The starting design was a 114-residue nanobody directed at a bacterial RelE-like toxin, a translational repressor from a toxin-antitoxin system.

Target sequence: MAYTSTVKYAPMSLVEMPEFTERAEELLSEEQCYELLTHIAQNPECGDVMPGTGGVRKLRWALAGKGKRGGARVIYYYHDRHMPILLITMYPKSAKRDLSQAEKNELKKLMPVLVTTYKSRRRGER

Starting nanobody: QVQLVESGGGLVQAGGSLRLSCAASGSILIILQRGWYRQAPGKQRELVAAIDYEGIITYADSVKGRFTLSRDNAKNTVYLQMNSLKPEDTAVYYCNVEAANEYWGQGTQVTVSS

A model of the two together, with the target as the first chain:
């Protein structure tokens, strides 16, 4: 059954993992970071789900003034409207880095744990 | 492989200060919690201070107001600033990282003389 669409108009809360914060400070101005975070908060499903990660998404993001090599990849997790979006990491396209299989396995292991832990905190469960 | 390296322990007089450092080597995408535990001779290891992924810091009651946990994401390091040290703070201090696996440092001795 459908949920109310009024919830869809509010931007999602975000939590930045330390790795994301560090990479974003290296790659983005304050204004550019604000633009990126606003986009994700308003469009939580904008990135593609990466297979083997338990639902982690990769967003392709253009970096101003970089030409065809001036893109970035933003790795984030969106579960549902009851949990903030987790901003995991970010890297430039020019590094040609993809997550290793070990990193994908870590994400697959941790996403259910983070969901369970977050929901327990909100319901007073520990 | 992830390794944790503690530094900054030593001998100090009561009322003094020490700053512990814990650098993590290797890549960890998500750290659920990281911080410091301590173990005095004949006692169980106890939490001293930890910071979770949301930035919430928890302190043991016995150190609140005297110890400050901080982190430097660029250096992948956490710090424990220990002020107003007491002989009761004498222990081996262990760095801990809780992630997909749990990681521990080898420990650094802190000795507070009266």
């Amino acid at each position: 059954m459908a949920y109310t669409s009024t919830v869809k108009y509010a931007p999602m809360s975000l939590v930045e993992m330390p790795e994301f914060t560090e990479r974003a400070e290296e790659l983005l101005s304050e204004e550019q970071c604000y633009e990126l975070l606003t986009h994700i908060a308003q469009n939580p499903e904008c990135g593609d789900v990466m297979p083997g990660t338990g639902g982690v998404r990769k967003l392709r993001w253009a970096l101003a003034g970089k030409g065809k090599r001036g893109g970035a990849r933003v790795i984030y997790y969106y579960h549902d409207r009851h949990m903030p979006i987790l901003l995991i990491t970010m890297y430039p396209k020019s590094a040609k880095r993809d997550l290793s299989q070990a990193e994908k396995n870590e994400l697959k292991k941790l996403m259910p744990v983070l969901v369970t832990t977050y929901k327990s905190r909100r319901r007073g469960e520990r | 492989q992830v390794q944790l390296v503690e530094s900054g322990g030593g001998l100090v007089q009561a009322g003094g200060s020490l700053r512990l450092s814990c650098a993590a080597s290797g890549s960890i995408l998500i750290i659920l919690q990281r911080g410091w535990y301590r173990q005095a001779p004949g006692k169980q290891r106890e939490l001293v201070a930890a910071i979770d992924y949301e930035g919430i810091i928890t302190y043991a009651d016995s150190v609140k107001g005297r110890f400050t946990l901080s982190r430097d994401n660029a250096k992948n390091t956490v710090y424990l600033q220990m002020n107003s040290l007491k002989p009761e703070d004498t222990a081996v201090y262990y760095c801990n990282v809780e992630a997909a696996n749990e990681y521990w440092g080898q420990g650094t001795q802190v000795t507070v003389s009266s």

Residues are numbered sequentially along each chain, not by an antibody scheme. All structures and binding effects here were computed, and only experiments could confirm them.

The nanobody sat against a largely hydrophobic surface formed by the target's helices and strands. In CDR1, L29 lay against target T89, E103 and L107, I30 reached M17, I88, L107, L110 and L114, and L32 met L110 and L114. In CDR2, Y53 covered target V15, M17 and L114, while D52 and E54 both formed salt bridges with R121. Framework residue N73 touched target P18, and A100 in CDR3 rested on E106 and L110, its backbone hydrogen-bonded to K109. Each step made one substitution in the incumbent, the best design up to that point.

The first step, S27->G in CDR1, was expected to enhance affinity. Neither serine nor glycine kept a lasting contact with the target, but nanobody I30 now reached target M111, and N73 gained a contact with T21 and a hydrogen bond to the backbone of E16. Glycine allows backbone angles that other residues resist, so it may have let the loop settle more comfortably. This design became the incumbent.

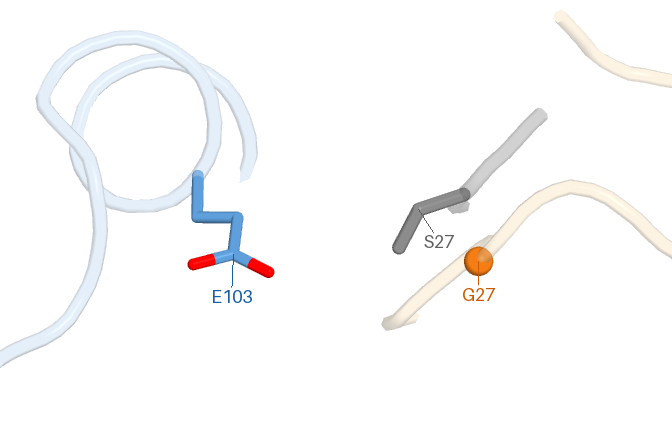
S27->G near target E103, with the old side chain in gray, the new one in orange and target residues in blue. Each close-up shows one of several predicted models, with close polar atoms joined by dashes; the description keeps to bonds found in a majority of the models.

At the same position, G27->Y ranked worse. The tyrosine lay against target E103 and hydrogen-bonded to it, and nanobody I56 picked up R121, but the contacts that I30 and N73 had just gained disappeared. A new hydrogen bond can apparently cost more elsewhere than it earns. G27 stayed.

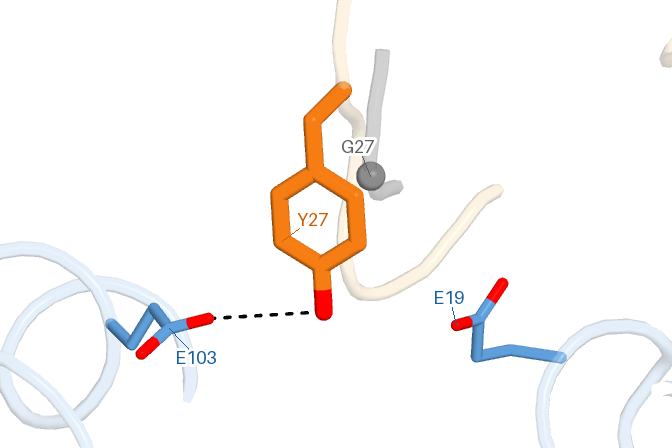
G27->Y with target E19 and E103.

With L29->D, the nanobody was far less likely to bind, by the model. The leucine had nestled among target I88, T89, E103 and L107, with a backbone hydrogen bond to E106, whereas the variant could not be placed reliably on the target. Aspartate probably suited neither the nonpolar side chains nor the nearby glutamates, and L29 was kept.

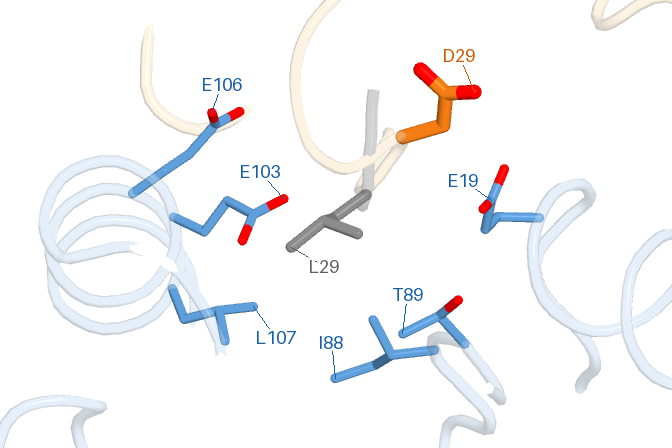
L29->D among target E19, I88, T89, E103, E106 and L107.

In CDR2, E54->L brought a predicted gain. The leucine kept the glutamate's contact with target Y118 while giving up its salt bridge to R121. Nanobody D52 settled against that arginine, I30 added L114 and L32 added V113, although L29 let go of I88. With D52 already paired to R121, a second acid may have been more of a burden than a help. The design carrying G27 and L54 became the incumbent.

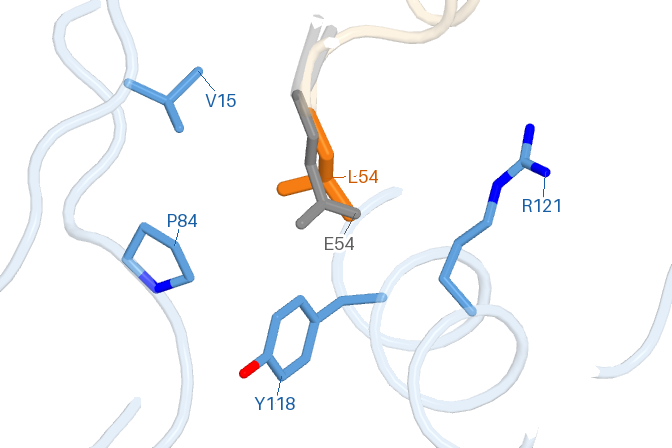
E54->L with target V15, P84, Y118 and R121.

The neighboring substitution Y53->E was predicted to bind much more weakly. The tyrosine had spanned target M17, L86, L114 and T117 and hydrogen-bonded to the backbone of L114. Glutamate reached only L114 and Y118, and nanobody N73 lost its hydrogen bond to E16. New backbone hydrogen bonds from CDR1 to target E106 did not compensate, plausibly because a charge now occupied a greasy site. Y53 remained.

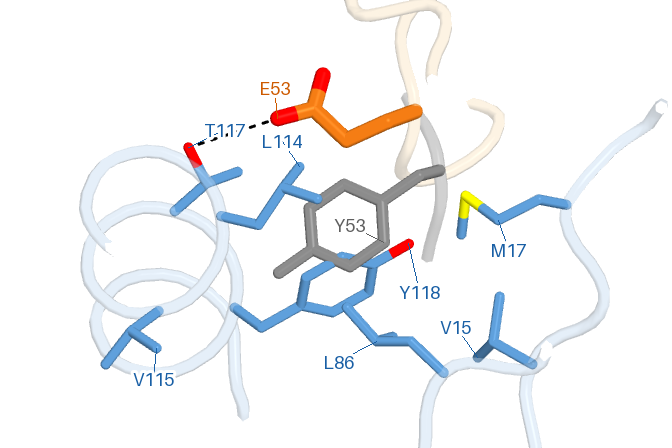
Y53->E amid target V15, M17, L86, L114, T117 and Y118.

Back in CDR1, L29->S produced a large predicted loss and was discarded. Serine hydrogen-bonded to target E19 but replaced none of the leucine's contacts with T89, E103 and L107. Since both a charged and a neutral polar residue had fared poorly here, the position seemed to need nonpolar bulk.

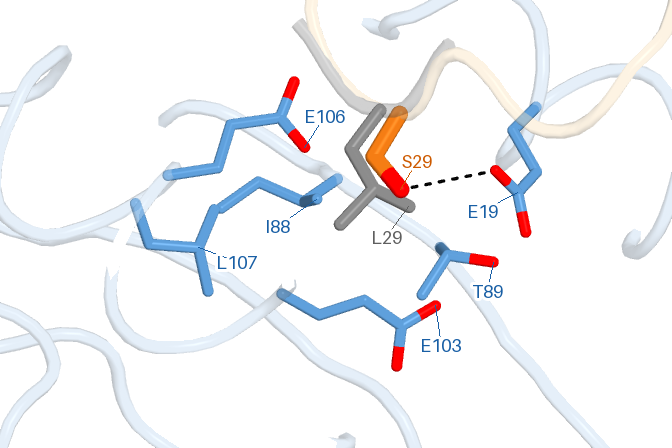
L29->S with target E19, I88, T89, E103 and L107.

L32->Q was expected to reduce affinity sharply. The leucine had leaned on target V113 and L114, but glutamine found no stable partner and the nanobody moved on the target. Its I28 and I30 came to lie against E103, while L29 lost T89, E103 and L107. This suggested that L32 helped hold the whole loop in register, and it was retained.

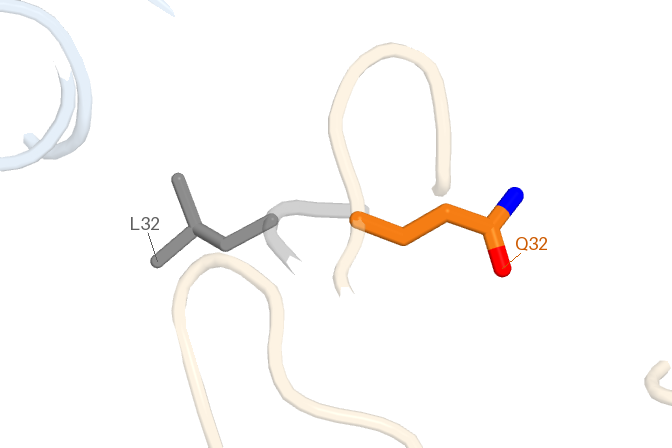
L32->Q, with the old nanobody superimposed on the new pose and no target residue near enough to be drawn.

Next came Y53->M, which ranked worse than the incumbent. Methionine preserved the contacts with target L86 and L114, but not those with M17 and T117 or the backbone hydrogen bond. Nanobody L32 also lost V113, and I56 lost R121. Hydrophobic character alone seemed insufficient without the tyrosine's broad ring and hydroxyl, so Y53 stayed.

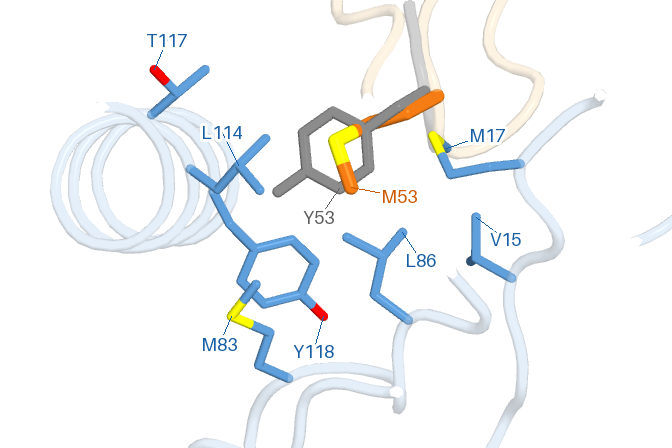
Y53->M with target M17, L86, L114 and T117.

In CDR3, A99->W made binding far less likely in the model. Alanine had only grazed target L110, whereas tryptophan lay against both E106 and L110, with no contacts lost elsewhere. The contacts did not explain this result, though the large ring may have strained the short loop. A99 was kept.

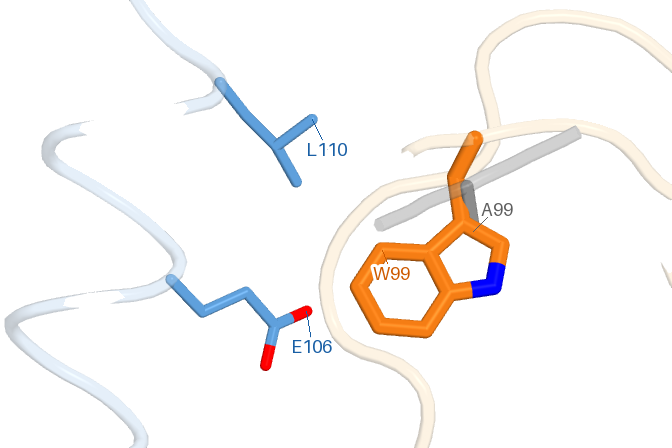
A99->W beside target E106 and L110.

D52->E left predicted affinity essentially unchanged. The longer acid kept the salt bridge with target R121, though it no longer lay as closely against that side chain. Charge pairing seemed to matter more than exact length, and the incumbent kept D52.

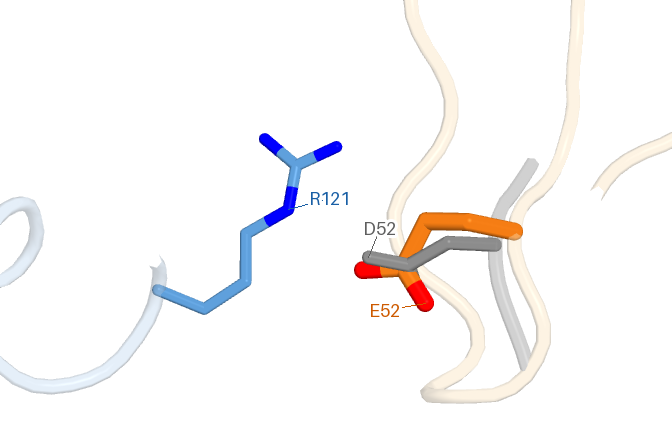
D52->E with target R121.

The substitution Q33->E ranked about level with the incumbent. Both side chains merely brushed target R121, and the new carboxylate formed no salt bridge. An opposite charge in the vicinity apparently offered little without a direct pairing, so Q33 remained.

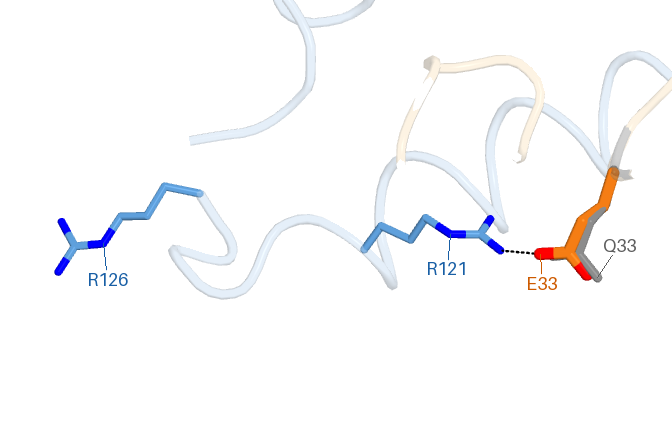
Q33->E near target R121 and R126.

Y53->A gave a predicted loss and was not adopted. Alanine made only glancing contact with target V15, M17 and L114, and the tyrosine's hydrogen bond was gone. Nanobody L29 regained I88, but D52 fitted less snugly against R121. A methyl group was presumably too small to cover the patch.

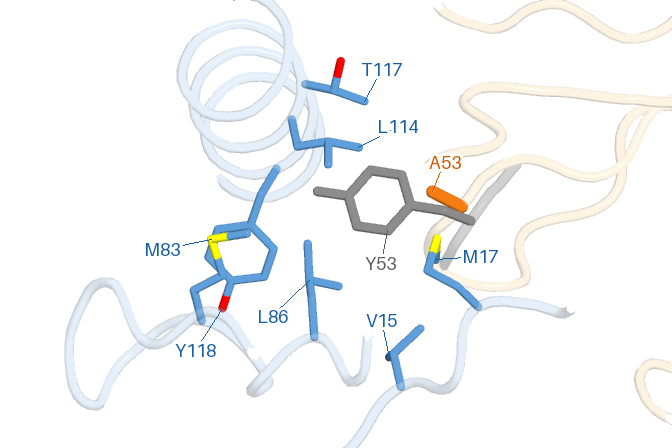
Y53->A with target V15, M17, L86, L114 and T117.

For I30->H, the model predicted far weaker binding. The isoleucine had been enclosed by target M17, I88, L107, L110, M111 and L114, and with histidine no dependable binding mode emerged. A flat, polar ring was probably a poor match for this hydrophobic pocket. I30 stayed.

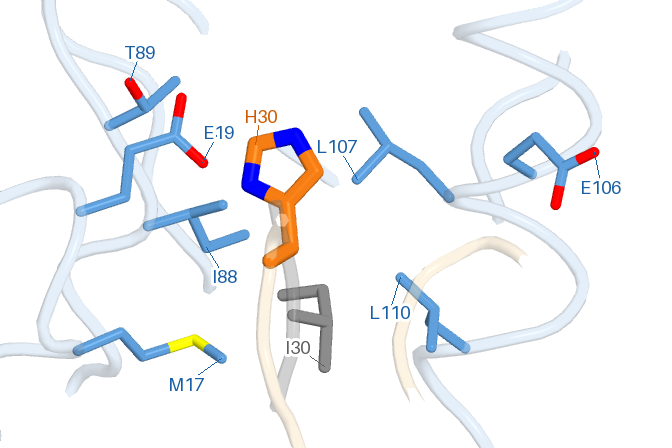
I30->H among target M17, I88, L107 and L110.

L54->S made no appreciable difference to predicted binding. Serine gave up the contact with target Y118 and only skimmed V15, while nanobody Y53 lost L86 and D52 loosened against R121. That so small a residue could match leucine suggested the earlier gain came mostly from removing the glutamate. The incumbent kept L54.

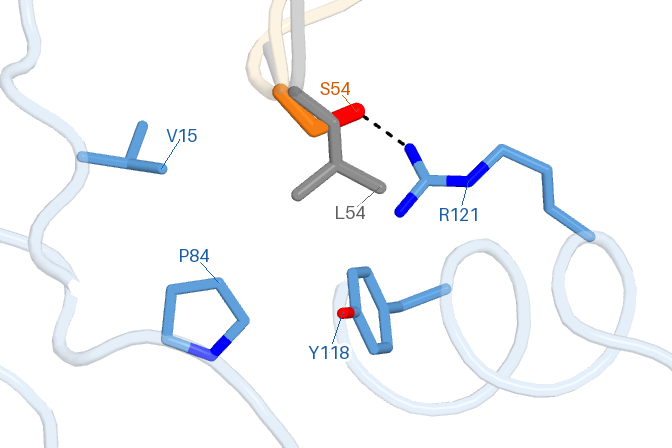
L54->S with target V15, P84, Y118 and R121.

I30->W ranked far worse. Tryptophan touched target I88, E103, L107 and L110 and hydrogen-bonded to E19, but missed M17, M111 and L114. Its neighbors suffered too: nanobody L29 lost T89 and L107, and Y53 lost M17, despite additions such as a hydrogen bond from T58 to R121. Like histidine, the ring seemed the wrong shape for the pocket, and I30 was retained.

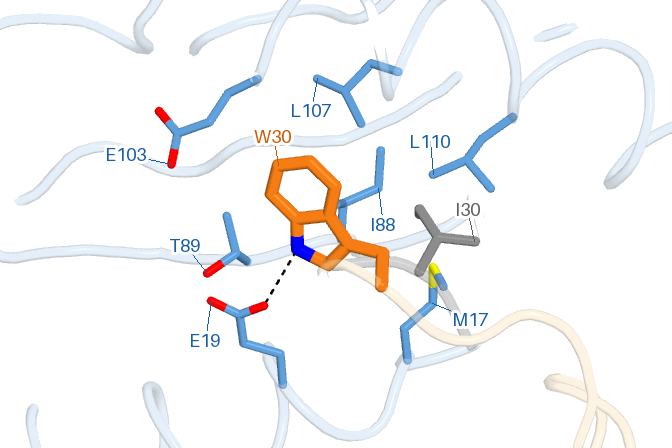
I30->W with target M17, E19, I88, E103, L107 and L110.

Y53->G was expected to reduce affinity. Without a side chain, the position made only faint contact with target V15, M17, L86 and L114. Nanobody I30 also lost M17 and L114, hinting that the tyrosine supported CDR1 as well as covering its own patch. New contacts from L29, L32 and L54 did not make up the difference, and the incumbent stood.

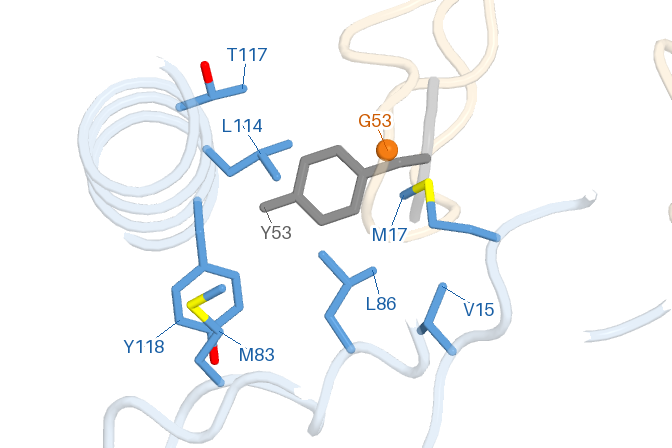
Y53->G with target V15, M17, L86, L114 and T117.

The best design overall carried S27->G + E54->L. It was predicted to bind far more tightly than the starting nanobody, and its interface was modelled with confidence.

Final nanobody: QVQLVESGGGLVQAGGSLRLSCAASGGILIILQRGWYRQAPGKQRELVAAIDYLGIITYADSVKGRFTLSRDNAKNTVYLQMNSLKPEDTAVYYCNVEAANEYWGQGTQVTVSS

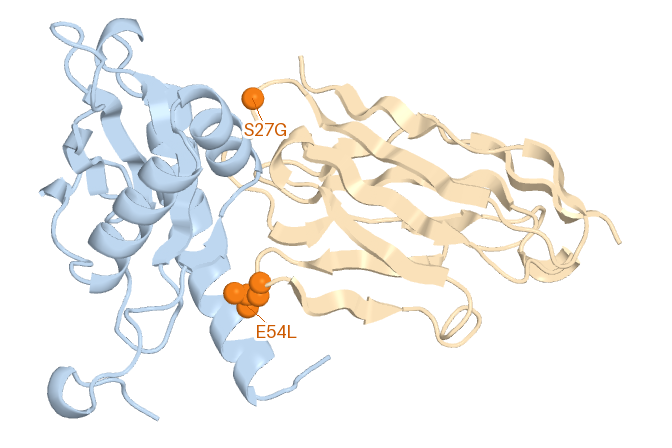
The final complex, with the target in pale blue, the nanobody in pale orange and the substituted positions as orange spheres.

Against this target, the predictions favored a hydrophobic core with closely matched shapes: leucine at nanobody position 29 against target T89, E103 and L107, isoleucine at 30 in the pocket around M17, I88 and L110, and leucine at 32 against V113 and L114. Tyrosine at 53, covering target M17 and L86 and hydrogen-bonding to the backbone of L114, outranked every replacement tried. Around that core, the model favored glycine at 27, either acid at 52 to pair with target R121, and an uncharged residue at 54. It disfavored polar or charged substitutions in the core, aromatic rings at 27, 30 and 99, and shrinking position 53, even when such changes created new contacts.